A nanobody against an HMA domain

Our starting design is a nanobody that sits with all three CDR loops against one side of its target, an HMA domain-containing protein from Bacillota. Nothing here is measured: every structure and every effect on binding is a prediction.

The target sequence: MKEIKIHIEGMKCEGCVNRVKNVIGSLKDVSTYDVSLENKELVATVKKEKVIPEILSKIDALGFTASVEE

The starting nanobody: QVQLVESGGGLVQAGGSLRLSCAASGRTSYIADMGWFRQAPGKERESVAAISIGSSRIHYADSVKGRFTISRDNSKNTVYLQMNSLKPEDTAVYYCAAAYLYAGLNEAEYKYWGQGTQVTVSS

The two are predicted to dock like this:
């Protein structure tokens, strides 16, 4: 399993955070996730690296921008 | 490291159409935006179109709006540019580019570039 950090711009309230949590929580290959409004960040543990494009795509579909932090 | 390979360029008469393809390989899992840029002889390179990984954010330069359509097929790691109603001023080398972050039409944010494919539009 691999921990990744994803920077998210556009979340302005806890409602936005909950929307992100809902779409990420539907993904089988994501074991754990935490979304921080203050840090503008999703921290997730993924079972397979191939789920990362799906994570980015779902956040994009919500109207936020997302990029993997190095 | 990302490798980008463009194809589909060529010579076409004004009013005609071409479809460009750009296949990405290598470390593609982190790609957020892909875009098309072009450079005509003696001119600075300019943005043409960009698309986000979810296809929810699509941008076009004003000069190509309504004529060009960008799309992507994530299962093939490929982005396309459908170019319709081509004009002689569209003549340029077209480059595919990729970024790990939201870049839109901001050329400076694109770290990975293809070799380019020549598009020539004759009158």
């Amino acid at each position: 399993m691999k921990e990744i950090k994803i920077h998210i711009e556009g979340m302005k309230c806890e409602g936005c955070v909950n929307r992100v949590k809902n779409v990420i929580g539907s993904l089988k290959d994501v074991s754990t996730y935490d979304v921080s409004l203050e840090n503008k960040e999703l921290v997730a543990t993924v079972k397979k690296e191939k789920v990362i494009p799906e994570i980015l795509s779902k956040i994009d579909a919500l109207g936020f921008t997302a990029s993997v932090e190095e | 490291q990302v490798q980008l390979v463009e194809s589909g360029g060529g010579l076409v008469q004004a009013g005609g159409s071409l479809r460009l393809s750009c296949a990405a390989s290598g470390r593609t899992s982190y790609i957020a935006d892909m875009g098309w840029f072009r450079q005509a002889p003696g001119k600075e390179r300019e943005s043409v179109a960009a698309i986000s990984i979810g296809s929810s954010r699509i941008h076009y330069a004003d000069s190509v709006k309504g004529r060009f359509t960008i799309s992507r097929d994530n299962s093939k790691n490929t982005v396309y540019l459908q170019m319709n109603s081509l004009k002689p001023e569209d003549t340029a080398v077209y480059y595919c580019a990729a970024a790990y972050l939201y870049a839109g039409l901001n050329e400076a944010e694109y770290k990975y570039w293809g070799q380019g494919t020549q598009v020539t539009v004759s009158s």

Numbering runs sequentially along each chain, with no antibody scheme. In CDR1, Ser29 rests on the target's Pro53, while Tyr30 hydrogen-bonds to Lys2 and lies against Ile52 and Val68. CDR2 meets a target helix. Its Ile53 covers Pro53, Leu56 and Ser57, and its Ser52, Gly54, Ser56 and Arg57 make polar contacts with Asp60. In CDR3, Tyr102 leans on Thr65, in a target strand.

Each step changes nanobody residues in the best design so far, which we call the reference. The residues they touch belong to the target.

We begin with Ser29 to Leu and Leu101 to Lys. The serine rests on Pro53, and the CDR3 leucine only grazes Ser67. Together, these changes yield a binder predicted to be tighter, which becomes the reference. Leu29 now reaches Glu49 and Lys50 as well as Pro53, while Lys101 remains marginal. Broader coverage of the helix is the likely reason, though the two changes are not separated.

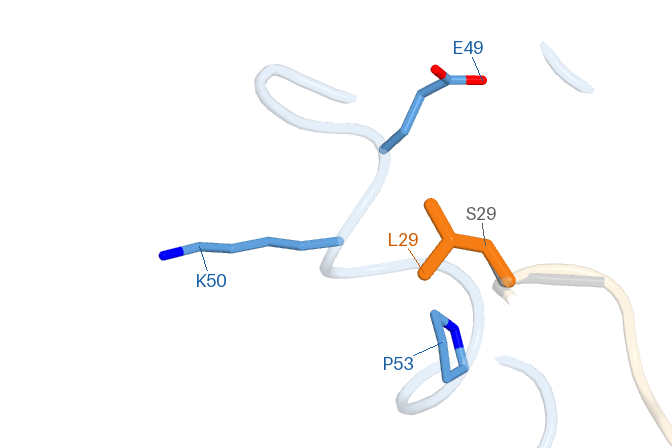
Ser29 to Leu beside Glu49, Lys50 and Pro53, with the old side chain gray, the new one orange and the target's residues blue. Throughout, dashed lines are the polar contacts of just the one model drawn; the discussion ignores those that don't recur across predictions.

Next is Gly54 to Leu, in CDR2, where the glycine's backbone hydrogen-bonds to Asp60. In the prediction, this variant performs far worse than the reference. No reliable pose emerges. Glycine can turn sharply and sit very close to a partner, and a leucine may spoil either ability.

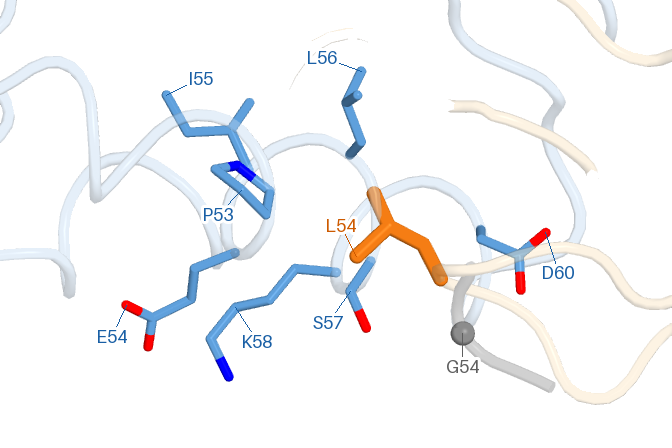
Gly54 to Leu, laid onto the reference pose, near Leu56, Ser57 and Asp60.

Now we pair Ile53 to Tyr with Gly54 to Gln. The isoleucine lies on Pro53 and Leu56, next to the glycine's bond to Asp60. This is probably a far worse binder, and we keep the reference. With no trustworthy complex to inspect, we can only suppose that one or both larger side chains crowd the helix.

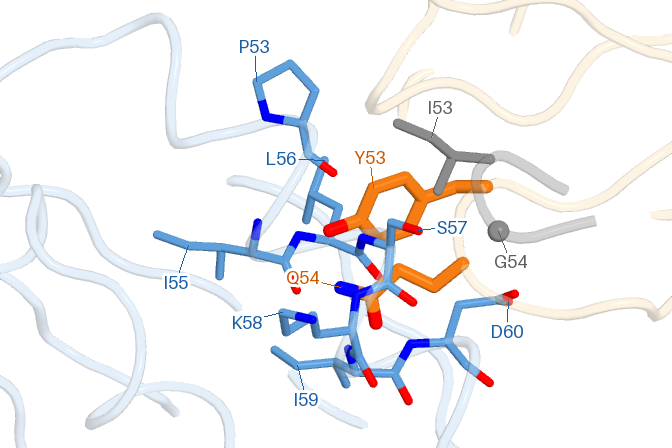
Ile53 to Tyr and Gly54 to Gln, laid onto the reference pose, near Pro53, Leu56, Ser57 and Asp60.

The next step combines Ala32 to Val, Tyr100 to Arg and Lys101 to Glu. The old residues only brush the target's strands: the alanine at Ala66, the tyrosine at Ser67 and Val68, and the lysine at Ser67. Predicted affinity increases, and all three changes carry forward.

Val32, in CDR1, settles against Ser67. Arg100 stays peripheral, and Glu101 has no lasting contact. Elsewhere, the nanobody's Ile53 gains contact with Asp60, Tyr102 hydrogen-bonds to that aspartate, and Arg57 trades Thr65 for a bond to the Gly63 backbone. The loops may be better seated, but we cannot credit any single change.

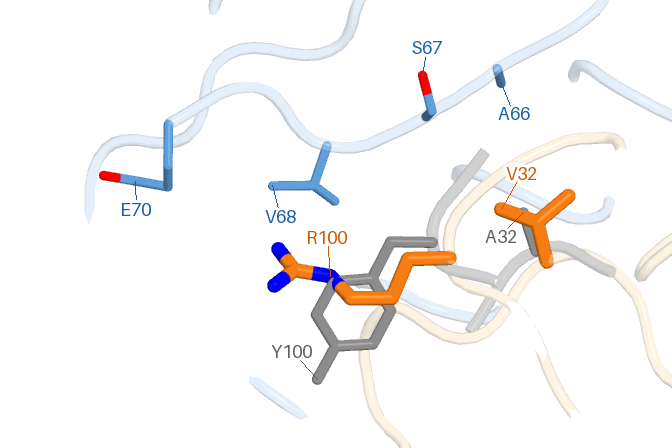
Tyr100 to Arg and Ala32 to Val beside Ala66, Ser67, Val68 and Glu70.

We turn to Leu29 to Pro with Gly54 to Val. The leucine lies over Glu49 and Pro53, and the glycine bonds to Asp60. When these are introduced, the modelled complex is far weaker, so neither is kept. Its arrangement is uncertain. Both proline and beta-branched valine restrict the backbone, so either loop could be distorted.

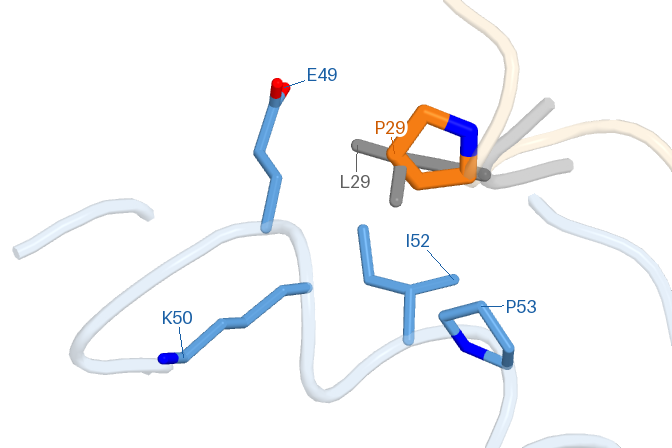
Leu29 to Pro beside Glu49, Lys50, Ile52 and Pro53.

Then come Ser52 to Tyr, Ile53 to Phe and Tyr102 to Leu. The serine and tyrosine hydrogen-bond to Asp60, and the isoleucine spans the helix. The tyrosine also lies along Asp60, Thr65 and Ala66 and bonds to the Ala66 backbone. The set yields a binder expected to be far looser, and we leave it behind. No dependable pose is found. Adding two rings to CDR2 while disturbing the hydroxyls around Asp60 may be more than this site can accommodate.

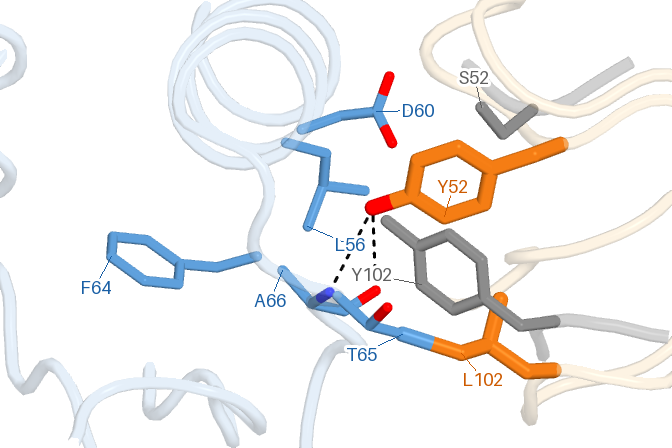
Tyr102 to Leu and Ser52 to Tyr near Leu56, Asp60, Thr65 and Ala66.

Consider Gly54 to Tyr on its own, again at the backbone contact with Asp60. Against the target, this variant is predicted to perform far worse than the reference. It has no convincing placement. A polar ring fares like leucine, which suggests a problem of space or backbone shape.

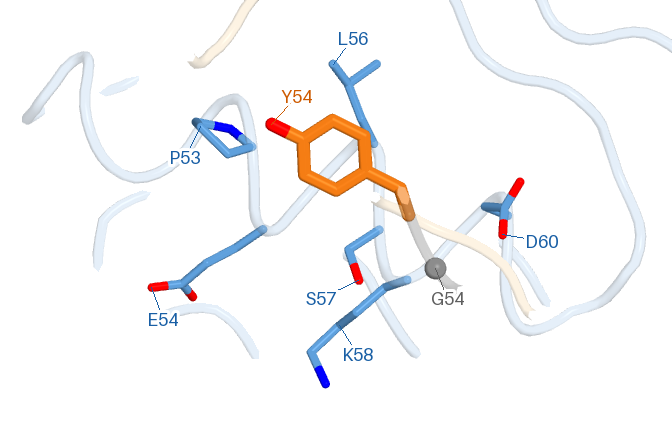
Gly54 to Tyr, laid onto the reference pose, near Leu56, Ser57 and Asp60.

Staying in CDR2, we take Gly54 to Gln, Ser56 to Ile and Arg57 to Leu. The glycine and serine hydrogen-bond to Asp60. The arginine forms a salt bridge with it and bonds to the backbone of Gly63 and Phe64. The result is probably a far worse binder, and the reference stands. The pose is unresolved. Greasy side chains cannot replace polar partners for a carboxylate, although changing the glycine might be enough by itself.

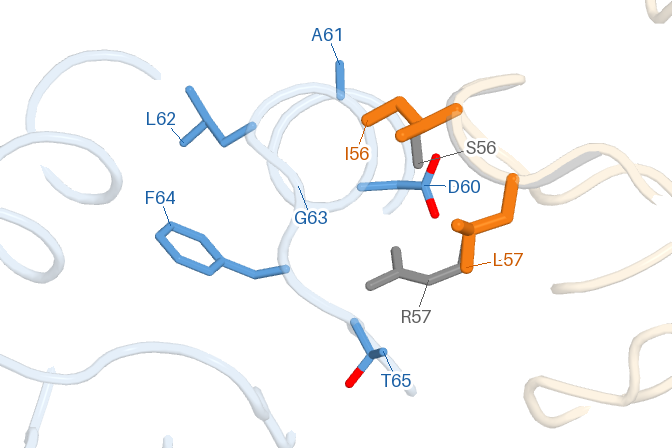
Arg57 to Leu and Ser56 to Ile, laid onto the reference pose, near Asp60, Gly63 and Phe64.

In CDR3, we try Tyr102 to Arg, replacing the ring that links Asp60 with Thr65 and Ala66. Computed affinity is roughly maintained, and the reference keeps its tyrosine. Arg102 touches only Thr65, and the nanobody's Arg57 loses its salt bridge and its bond to Gly63. These losses do not explain the even result.

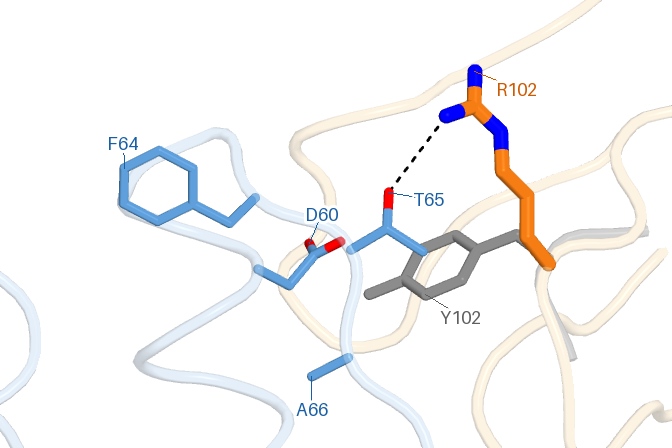
Tyr102 to Arg beside Asp60, Phe64, Thr65 and Ala66.

At the same link between helix and strand, we try Tyr102 to Gln. The modelled complex is about as tight as before, so the reference is unchanged. Gln102 lies against Thr65 and hydrogen-bonds to it, and Arg57 returns to Thr65 while leaving Gly63. Tyr30 loses its bond to Lys2, and Val32 its contact with Ser67. The new contacts may offset the losses, and the ring seems dispensable.

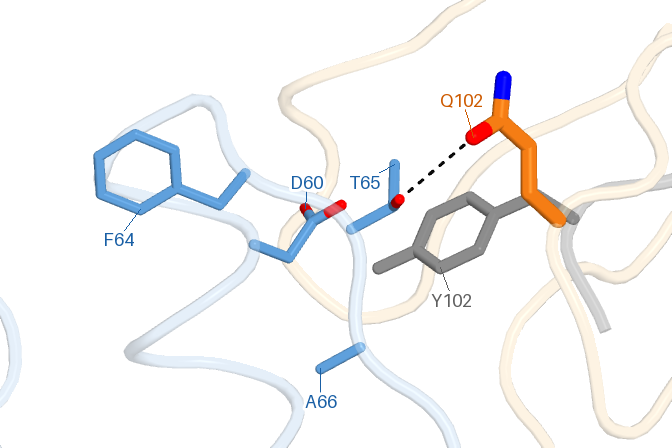
Tyr102 to Gln beside Asp60, Phe64, Thr65 and Ala66.

Back in CDR1 comes Leu29 to Phe, where the leucine currently touches Glu49 and Pro53. This change yields a binder predicted to be tighter, and we adopt it. Phe29 covers Glu49, Lys50 and Pro53. The nanobody's Arg27 also gains a salt bridge with Glu49, though it comes near the like charge of Lys2. A broad ring plausibly suits the proline and the hydrocarbon stems of the charged residues.

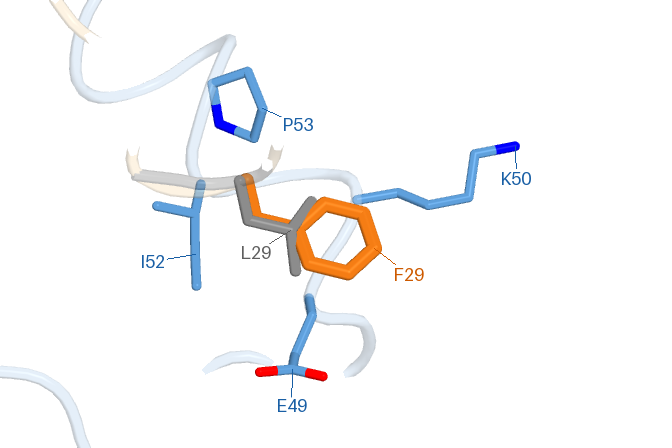
Leu29 to Phe beside Glu49, Lys50, Ile52 and Pro53.

Next we combine Gly54 to Phe, Arg100 to Thr and Tyr102 to Phe. The glycine and tyrosine both bond to Asp60, while the arginine just brushes Ser67 and Glu70. The variant performs far worse in the prediction and is set aside. It gives no credible pose. Given the single changes at the glycine, Phe54 is the main suspect, and we learn little about the other two.

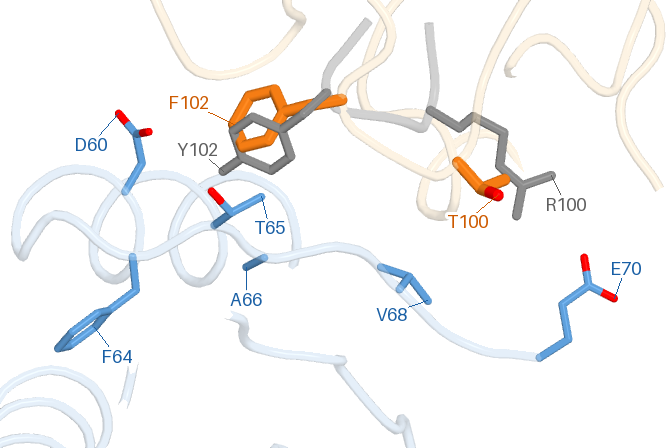
Tyr102 to Phe and Arg100 to Thr near Asp60, Thr65, Ala66 and Glu70.

Now take Ile53 to Leu with Ser55 to Glu. The isoleucine lies across Pro53, Leu56, Ser57 and Asp60, and the serine's backbone by now bonds to Asp60 too. This is probably a far worse binder, and we keep neither change. Its position on the target is unclear. The glutamate could repel Asp60, or leucine's different branching could fit the helix poorly.

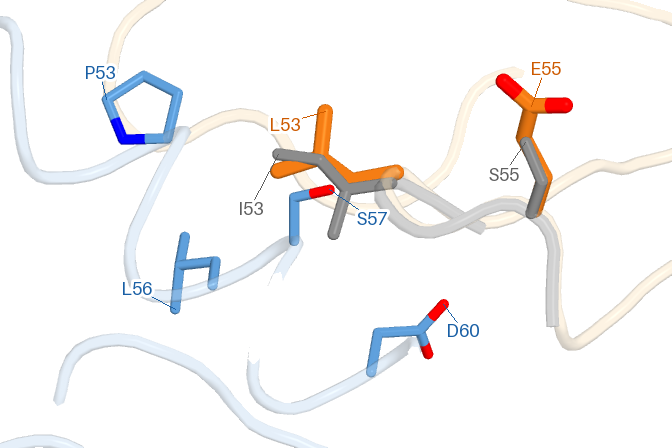
Ile53 to Leu and Ser55 to Glu near Pro53, Leu56, Ser57 and Asp60.

Phe29 to Ser, Val32 to Ala and Arg100 to Tyr restore three starting residues. The phenylalanine covers the start of the helix, the valine meets Ser67, and the arginine skims Ser67 and Glu70. Predicted affinity decreases sharply, so the reference holds.

Ser29 touches Glu49 and Pro53 but misses Lys50, and Ala32 and Tyr100 hardly reach the target. The Arg27 salt bridge disappears, as do the contacts of Ile53 and Tyr102's hydrogen bond at Asp60. The replaced residues evidently matter as a group, perhaps by seating the loops.

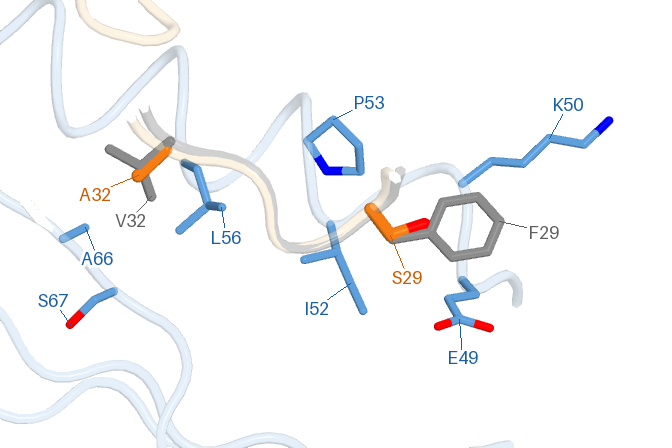
Phe29 to Ser and Val32 to Ala near Glu49, Lys50, Pro53, Ala66 and Ser67.

We move to Gly54 to Lys with Tyr102 to His, replacing residues that bond to Asp60 from different loops. With this pair, the computed complex is far weaker, and we discard it. No pose can be trusted. A positive charge might seem suited to Asp60, but the lysine probably meets the same obstacle as other side chains here.

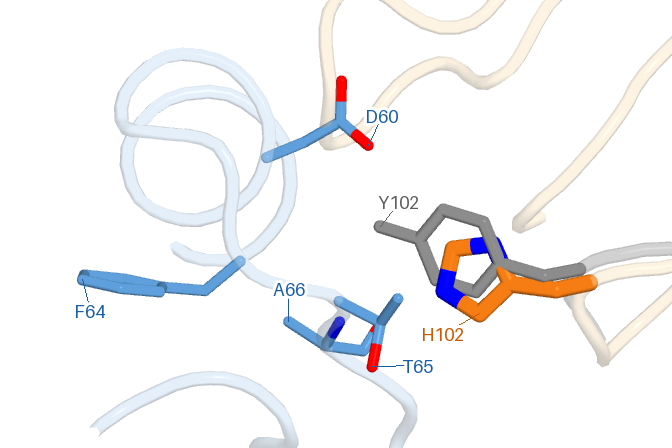
Tyr102 to His, laid onto the reference pose, near Asp60, Phe64, Thr65 and Ala66.

Then comes Phe29 to Val, replacing the ring over Glu49, Lys50 and Pro53. It yields a binder predicted to be looser, so the phenylalanine stays. Val29 reaches only Pro53, and Arg27 leaves both Glu49 and Lys2. Being hydrophobic is apparently not enough; the side chain also needs reach.

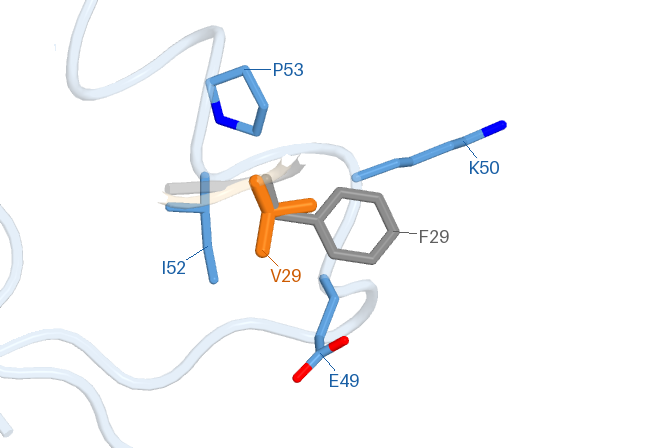
Phe29 to Val beside Glu49, Lys50, Ile52 and Pro53.

Another step joins Phe29 to Lys, Tyr30 to Phe and Gly54 to Lys. These replace the ring on the helix, the tyrosine that meets Lys2, Ile52 and Val68, and the glycine at Asp60. The variant is expected to perform far worse than the reference, which we retain. There is no reliable complex to read. Lys29 might repel Lys50, and Phe30 has no hydroxyl for Lys2, but losing the glycine could account for everything.

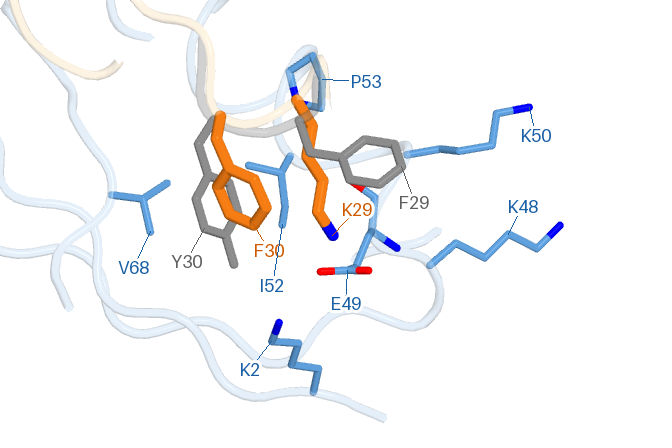
Tyr30 to Phe and Phe29 to Lys, laid onto the reference pose, near Lys2, Lys50, Ile52, Pro53 and Val68.

We also try Tyr102 to Val, at the contact with Asp60, Thr65 and Ala66. This is probably a worse binder, and it is not kept. Val102 touches only Thr65, and the nanobody's Ile53 loses contact with Asp60. Since arginine and glutamine are tolerated, valine may be too short or too nonpolar.

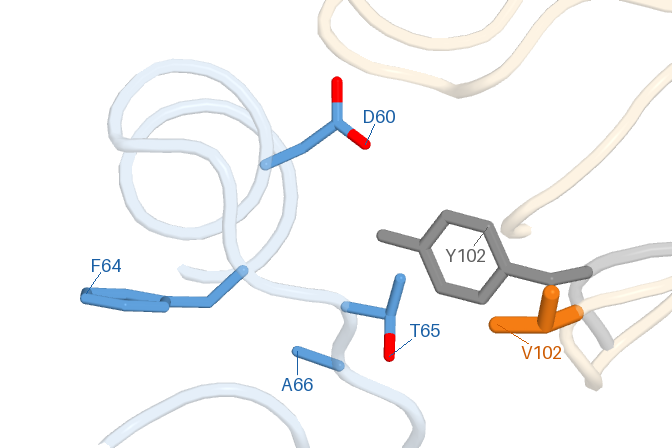
Tyr102 to Val beside Asp60, Phe64, Thr65 and Ala66.

The best design overall therefore carries Ser29 to Phe, Ala32 to Val, Tyr100 to Arg and Leu101 to Glu. It is predicted to bind far better than the starting nanobody, and its interface is modelled with confidence.

Its sequence: QVQLVESGGGLVQAGGSLRLSCAASGRTFYIVDMGWFRQAPGKERESVAAISIGSSRIHYADSVKGRFTISRDNSKNTVYLQMNSLKPEDTAVYYCAAAREYAGLNEAEYKYWGQGTQVTVSS

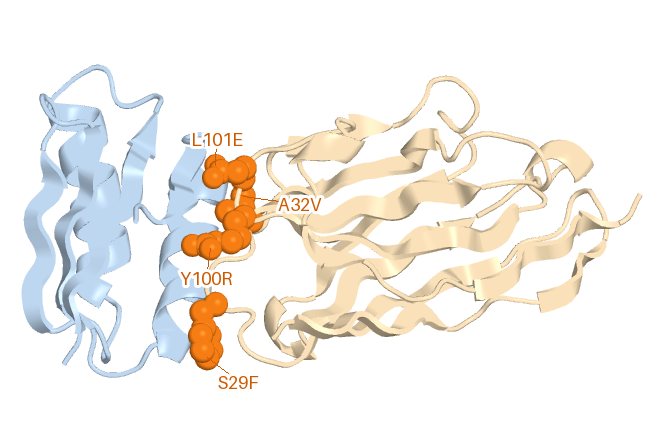
The whole final complex, with the target pale blue, the nanobody pale orange and the side chains that differ from the start as orange spheres.

So what does this target want? The predictions favor a compact CDR2 around the target's Asp60, with hydrogen bonds from Ser52, Ser56 and the backbone of Gly54 and Ser55, and with Ile53 lying on the helix. Above all, they favor keeping Gly54. Every variant that replaces it fares far worse, although only leucine and tyrosine are tested alone. Added bulk or negative charge nearby also looks risky, on the less direct evidence of combined changes.

At nanobody position 29, they favor a large hydrophobic side chain over Glu49, Lys50 and Pro53, with phenylalanine ahead of both leucine and valine. Beside it, Arg27 pairs with Glu49, and Tyr30 meets Lys2, Ile52 and Val68. Val32 against Ser67 is favored as part of a set with Arg100 and Glu101, which themselves make little or no contact. At position 102, the predictions favor tyrosine or another long polar side chain near Thr65, and argue against a short, greasy one.